# Mutating a minibinder against the 3-isopropylmalate dehydratase small subunit

The target is the small subunit of 3-isopropylmalate dehydratase from a Nitrospinota bacterium.

Target sequence: MAAATKFSGPALKLGDDINTDVIYPGKYILIYEPGEMKKHLFEGLGEAVAGRVRTGNIIAAGENFGCGSSREQAAGAIRAAGVPAVIAKSFARIFFRNSVNHGLLLITCPEAADAIRDGAEVAVNVRGGEITVGGDTFSFPPLPDFLMEIIDAGGLVAHGKKIIAARKAARGGN

Starting binder: GEERREFERMFKEAEEELIFLIEILERFFEGDDDEFEFEEALMRIFNEFWDEFEDLFEEFMEKRYEWRRRESHR

This is the structural model for those sequences.
Amino acid sequence: MAAATKFSGPALKLGDDINTDVIYPGKYILIYEPGEMKKHLFEGLGEAVAGRVRTGNIIAAGENFGCGSSREQAAGAIRAAGVPAVIAKSFARIFFRNSVNHGLLLITCPEAADAIRDGAEVAVNVRGGEITVGGDTFSFPPLPDFLMEIIDAGGLVAHGKKIIAARKAARGGN
Amino acid sequence: GEERREFERMFKEAEEELIFLIEILERFFEGDDDEFEFEEALMRIFNEFWDEFEDLFEEFMEKRYEWRRRESHR
Repeated sequence: MAAATKFSGPALKLGDDINTDVIYPGKYILIYEPGEMKKHLFEGLGEAVAGRVRTGNIIAAGENFGCGSSREQAAGAIRAAGVPAVIAKSFARIFFRNSVNHGLLLITCPEAADAIRDGAEVAVNVRGGEITVGGDTFSFPPLPDFLMEIIDAGGLVAHGKKIIAARKAARGGN
Repeated sequence: GEERREFERMFKEAEEELIFLIEILERFFEGDDDEFEFEEALMRIFNEFWDEFEDLFEEFMEKRYEWRRRESHR
């Protein structure tokens, strides 16, 4: 799912230090098909959490979301499940890179992360840099344009192929 | 102001470098039988690019939060 410019949905509120093993267990590392990856999303947090994730759910979390291993499937599974964004106080550096590569939008906004209660309706205006929860509006700085272009394309591979196709068209389609 | 525009210039330069690397890579992998290797190489190039880019990105995100906070105060 390409990143939307405006969207809303119910939050799934998680805590601090949600590591890649609880997001996507390492025993499934050979699975990379999106429909199969999403079946294992949040398996390490138990069925009560994993069973709640639906297309359109916004994940809200605390510090260090995506810490632990460099497993790209953690970001891929979240995107495959139809989550339009993760809002958190902070993200692990490798997880942030992997999320851009897989077209998953990450929003760093400590004030919004603290304000979002589990199940709350969250509205996001990506281009405007705003999150609305319970009548309160929180500002976040949008990502640099070229990173948003990668995310909007659905990830790095899609973005690179799009650039190459546009350049070939300009050269007369060689 | 001026600091914001400096970051915007540096991001534009970084974007241009990434696009240049993608174009070079494409020239090495023309042909149907290279698609999987192209995708792996692209991911590898981006990861190396990110290693150099990351400090600039983190500095920008910290300062942009400050700029947005000032702009929202009236």

All structures and binding changes described here come from prediction, not experiment.

## Trp50Phe and Arg64Val

The starting binder is the template, the best design so far. On its second helix, Trp50 rests against the target's Phe96, Arg97 and Leu147, while Arg64 lies along Pro141 and Pro142, hydrogen-bonding to the latter's backbone. Trp50Phe with Arg64Val is expected to reduce affinity. No reliable complex emerges, so the contacts offer no explanation.

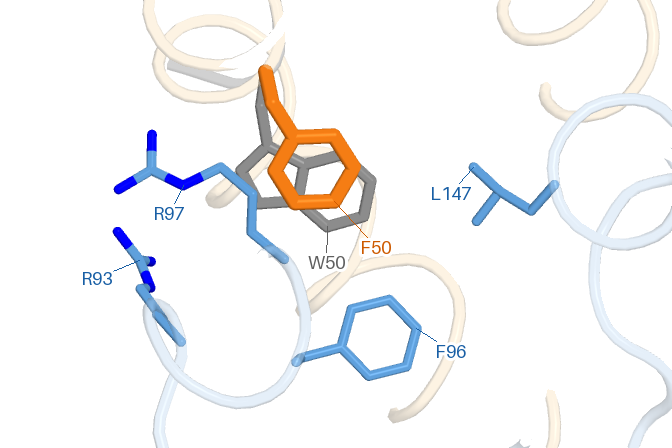
Trp50Phe, with the old side chain gray, the new one orange, and target Arg93, Phe96, Arg97 and Leu147 blue. In every panel, a dashed line is a polar contact in that particular model; some don't hold up in repeat predictions, and the text doesn't count them.

## Glu23Phe, Glu35Lys and Phe53Tyr

Glu23 and Glu35 form salt bridges with the target's Arg167 and Lys161 respectively, and Phe53 touches its Phe146. This candidate is predicted to be harmful. Phe23 meets target Ile163 and Arg167 but cannot pair charges, while Lys35 and Tyr53 lose steady contact. Removing acids opposite a basic surface probably contributes.

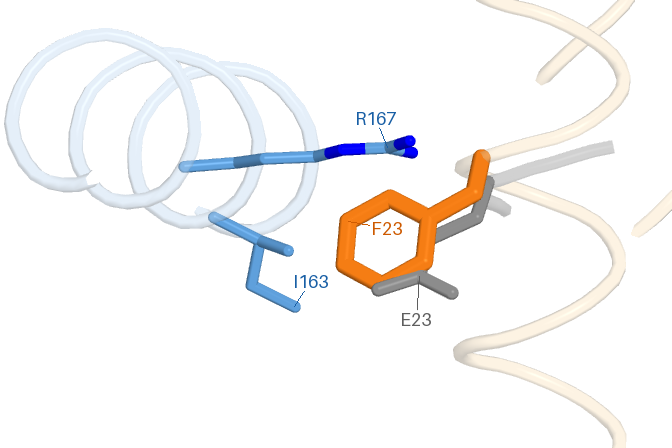
Glu23Phe beside target Ile163 and Arg167.

## Phe46Lys and Phe53Ile

Phe46 sits against the target's Arg97, Asn101 and Leu156, and Phe53 against its Phe146. Replacing both rings is predicted to be damaging. The binder shifts, Lys46 pairs with target Glu72, and Ile53 disengages. A new salt bridge apparently cannot make up for the lost aromatic packing.

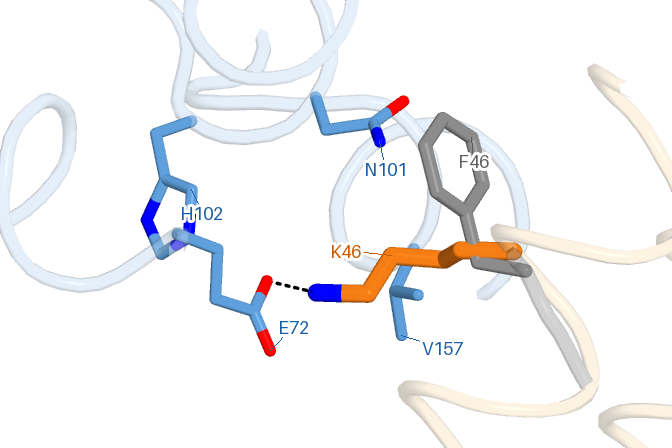
Phe46Lys near target Glu72, Asn101, His102 and Val157, with the old binder superimposed on the new pose.

## Leu18Gln and Glu54Gln

Leu18, on the first helix, grazes the target's Phe146 and Ile150, while Glu54 pairs with its Arg93. The two glutamines are expected to reduce affinity. The binder's placement becomes uncertain; adding polarity beside a greasy patch and neutralizing a salt bridge are both plausible causes.

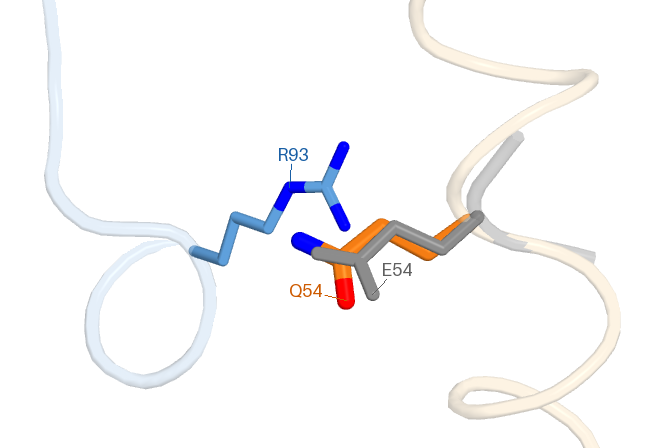
Glu54Gln beside target Arg93.

## Phe11Met and Glu58Leu

Phe11 contacts the target's Pro144 and Phe146, and Glu58 leans on its Arg93. The pair is predicted to be advantageous, and this candidate becomes the template. Met11 keeps only Pro144, and Leu58 has no steady partner, but the binder's Leu18 now packs against target Phe146. Flexible methionine may let the helix settle differently, though neither mutation is tested alone.

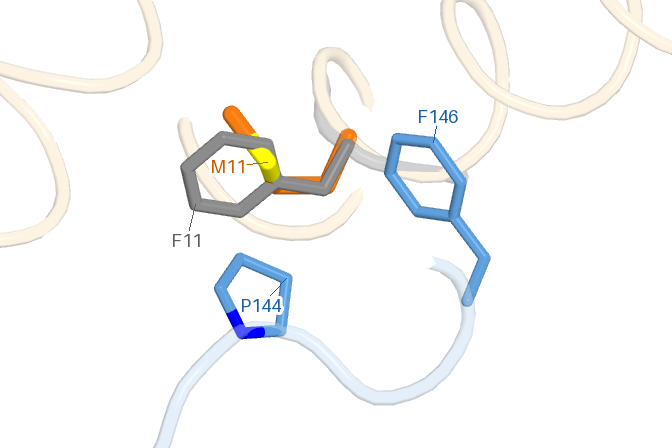
Phe11Met beside target Pro144 and Phe146.

## Glu23Ala and Phe46Asp

Glu23 pairs with the target's Arg167, and Phe46 now touches its Val100 as well as Arg97, Asn101 and Leu156. These mutations are expected to reduce affinity sharply. No dependable pose is found. As with lysine earlier, a charge at position 46 probably suits this largely nonpolar site poorly, and alanine cannot make a salt bridge.

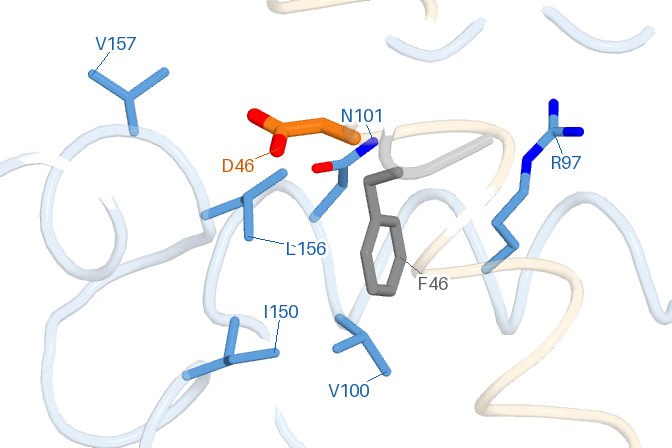
Phe46Asp, overlaid on the earlier design's pose, among target Arg97, Val100, Asn101, Ile150, Leu156 and Val157.

## Trp50Tyr, Phe57Ile and Arg68Val

Trp50 and Phe57 share the target's Phe96 and Leu147, with Phe57 also covering Leu143 and Pro144. Arg68 hydrogen-bonds to target Ser139 and the Gly128 backbone. This candidate is predicted to be very damaging. Tyr50 retains only Arg97, Ile57 scarcely reaches the target, and Val68 touches Ser139 and Pro141 without hydrogen bonds. The smaller side chains likely leave the hydrophobic patch underfilled and the helix end less anchored.

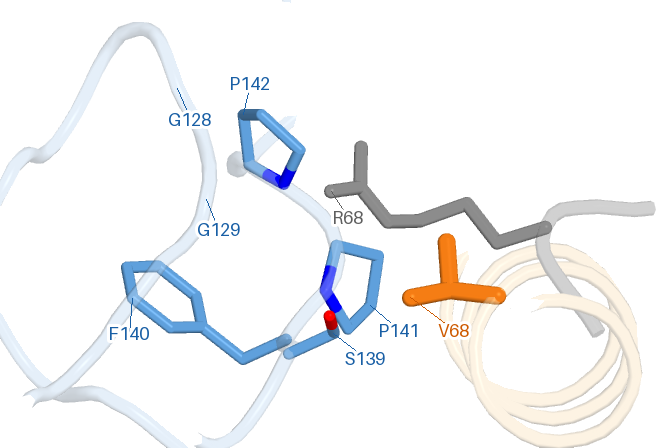
Arg68Val near target Gly128, Gly129, Ser139, Phe140, Pro141 and Pro142.

## Glu15Gly and Phe60Tyr

Glu15 touches the target's Phe146 but lies near its similarly charged Glu149, and Phe60 rests on its Pro144. Together these mutations are expected to enhance affinity, and both enter the template. Tyr60 keeps the proline contact, Gly15 only brushes Phe146, and the binder's Ala14 now packs against that ring. Less repulsion and a closer approach may outweigh glycine's usual cost in a helix.

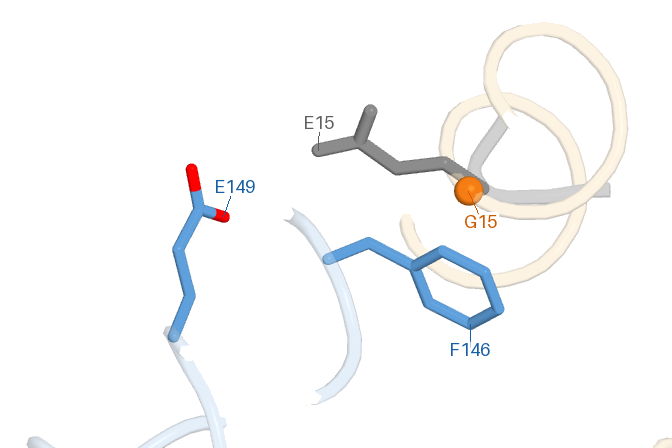
Glu15Gly beside target Phe146 and Glu149.

## Leu18Ile and Met61Ile

Leu18 meets the target's Phe146, and Met61 spans its Pro141 and Leu143. Conservative as they look, the two isoleucines are predicted to be very harmful. Ile18 barely reaches Phe146, Ile61 loses Leu143, and the binder's Arg68 gives up hydrogen bonds to Gly128 and Ser139. Isoleucine branches close to the backbone, which may deny it the necessary reach.

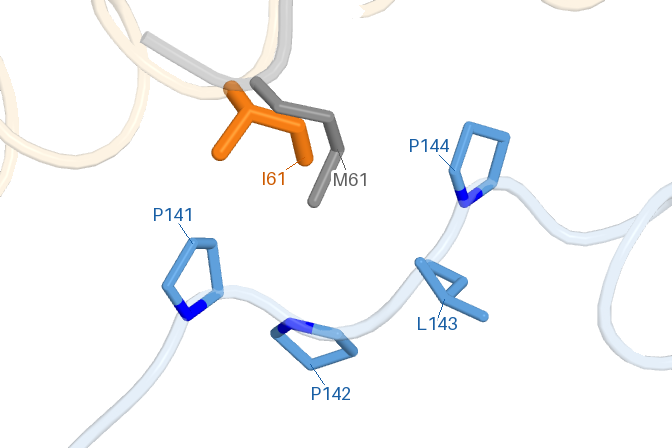
Met61Ile beside target Pro141, Pro142, Leu143 and Pro144.

## Leu42Phe, Phe53Trp and Leu58Ile

Leu42 contacts the target's Leu156, Phe53 contacts its Phe146, and Leu58 skims its Arg93. The combination is expected to reduce affinity greatly. Phe42 adds target Gly160 and Ile58 packs against Arg93, yet Trp53 loses Phe146 and the binder's Ile19 leaves target Ile163. The larger rings may disturb an already close fit.

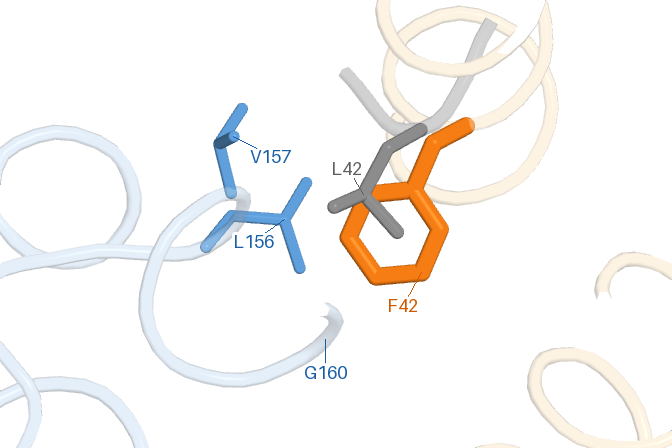
Leu42Phe near target Leu156, Val157 and Gly160.

## Arg27Asp, Leu58Glu and Arg64Val

Arg27 has no steady partner, Leu58 skims the target's Arg93, and Arg64 touches its Pro141 and hydrogen-bonds to the Pro142 backbone. This candidate is predicted to be helpful and becomes the template. Asp27 forms salt bridges with target Arg167 and Arg171, the restored Glu58 pairs with Arg93, and Val64 keeps Pro141. Better charge matching is the likely reason. Arg64Val's presence here also points to Trp50Phe as the first candidate's problem.

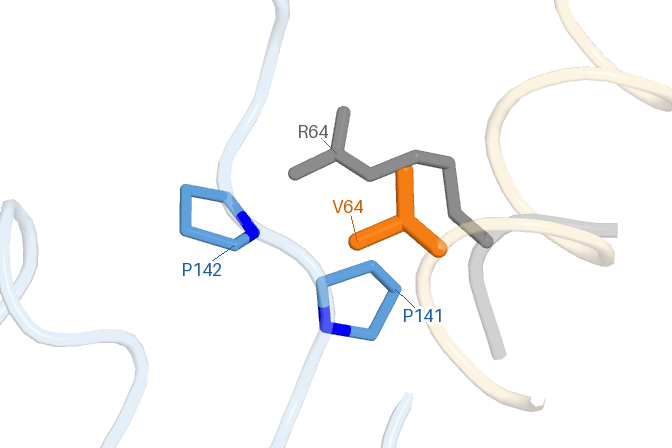
Arg64Val beside target Pro141 and Pro142.

## Met11Arg and Ile22Glu

Met11 lies on the target's Pro144, while Ile22 nestles against its Gly160, Ile163 and Ile164. Introducing these charges is predicted to be severely damaging. The complex cannot be modelled with confidence. Burying glutamate against isoleucines would be costly, though Arg11 may share the blame.

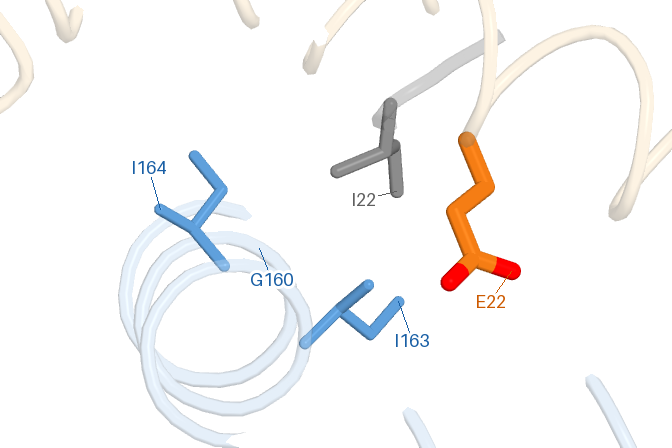
Ile22Glu near target Gly160, Ile163 and Ile164.

## Leu18Phe and Phe53Tyr

Leu18 and Phe53 both press on the target's Phe146. Enlarging them is expected to reduce affinity substantially. Phe18 contacts target Ile150 and Leu156 instead, Tyr53 again disengages, and the binder's Ala14 also loses Phe146. The fit around this ring seems sensitive to shape as well as hydrophobicity.

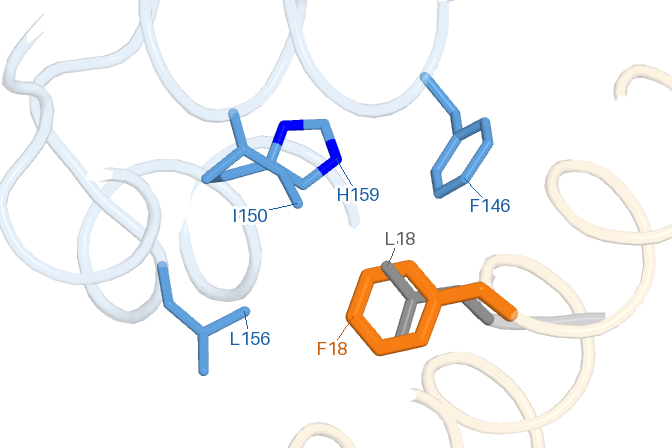
Leu18Phe among target Phe146, Ile150, Leu156 and His159.

## Gly15Arg and Trp50Phe

Gly15 lightly touches the target's Phe146, and Trp50 covers its Phe96, Arg97 and Leu147. The prediction for this pair is strongly harmful. Arg15 gains a salt bridge with target Glu149, but Phe50 misses Leu147 and the binder's Asn47 loses its hydrogen bond to Arg97. Tyrosine also missed Leu147, suggesting that tryptophan's larger ring matters.

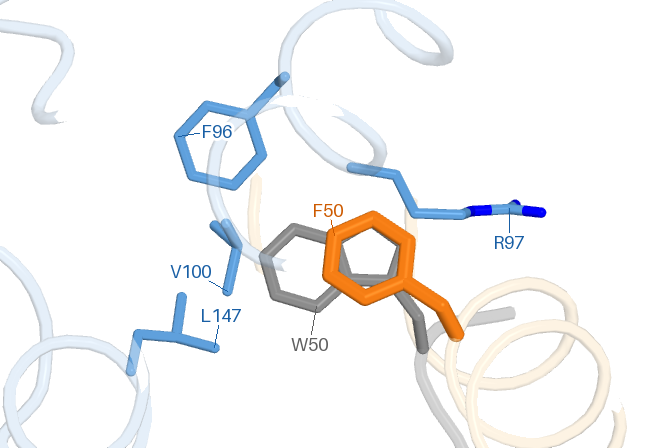
Trp50Phe among target Phe96, Arg97, Val100 and Leu147.

## Asp51Pro and Glu54Gln

Asp51 makes marginal contact with the target's Arg97, and Glu54 pairs with its Arg93. A large loss is expected: this candidate is predicted to be very damaging. Gln54 still touches Arg93 without the salt bridge, and Pro51 has no steady contact. Proline lacks a backbone hydrogen-bond donor, so it may also distort the helix.

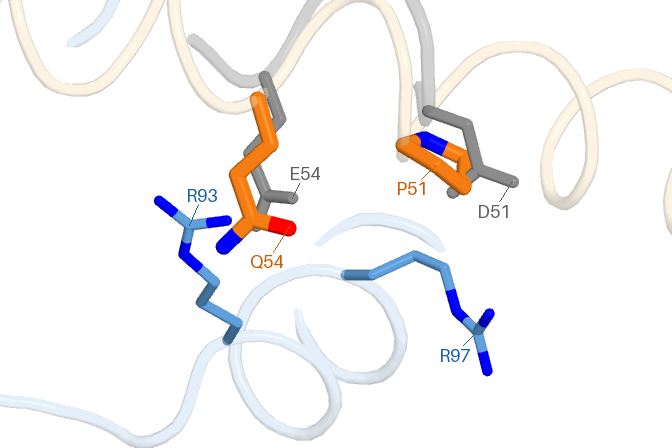
Glu54Gln and Asp51Pro near target Arg93 and Arg97.

## The resulting design

The best design carries Phe11Met, Glu15Gly, Arg27Asp, Phe60Tyr and Arg64Val. Its interface is modelled confidently, and its predicted binding is far better than the starting binder's.

Final binder: GEERREFERMMKEAGEELIFLIEILEDFFEGDDDEFEFEEALMRIFNEFWDEFEDLFEEYMEKVYEWRRRESHR

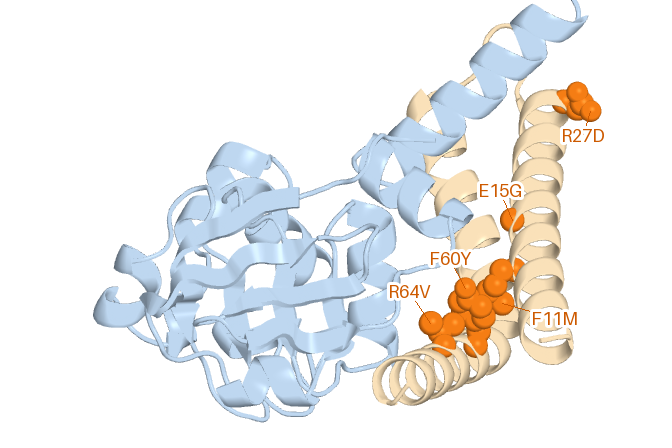
The final complex, with the target pale blue, the binder pale orange, and side chains that differ from the start as orange spheres.

## What this target wants from a binder

The predictions favor a closely fitted hydrophobic core, although mutations always came in groups and individual roles are inferred. Binder Phe46 covers target Leu156 and Asn101, while Trp50 and Phe57 cover Phe96 and Leu147. Leu18 and Phe53 meet target Phe146, Ile22 fits against Ile163 and Ile164, and Met61 reaches Leu143.

Around this core, the predictions favor acids facing the target's basic residues: binder positions 26 and 27 toward Arg167 and Arg171, 35 and 39 toward Lys161, and 54 and 58 toward Arg93. Binder Arg68 supplies hydrogen bonds around target Gly128 and Ser139, and position 15 appears better without an acid beside target Glu149.

They disfavor charges at binder positions 22 and 46, smaller rings at 50, changes of shape at 18 and 53, and proline within the second helix. A new salt bridge is not predicted to rescue a design that gives up core packing.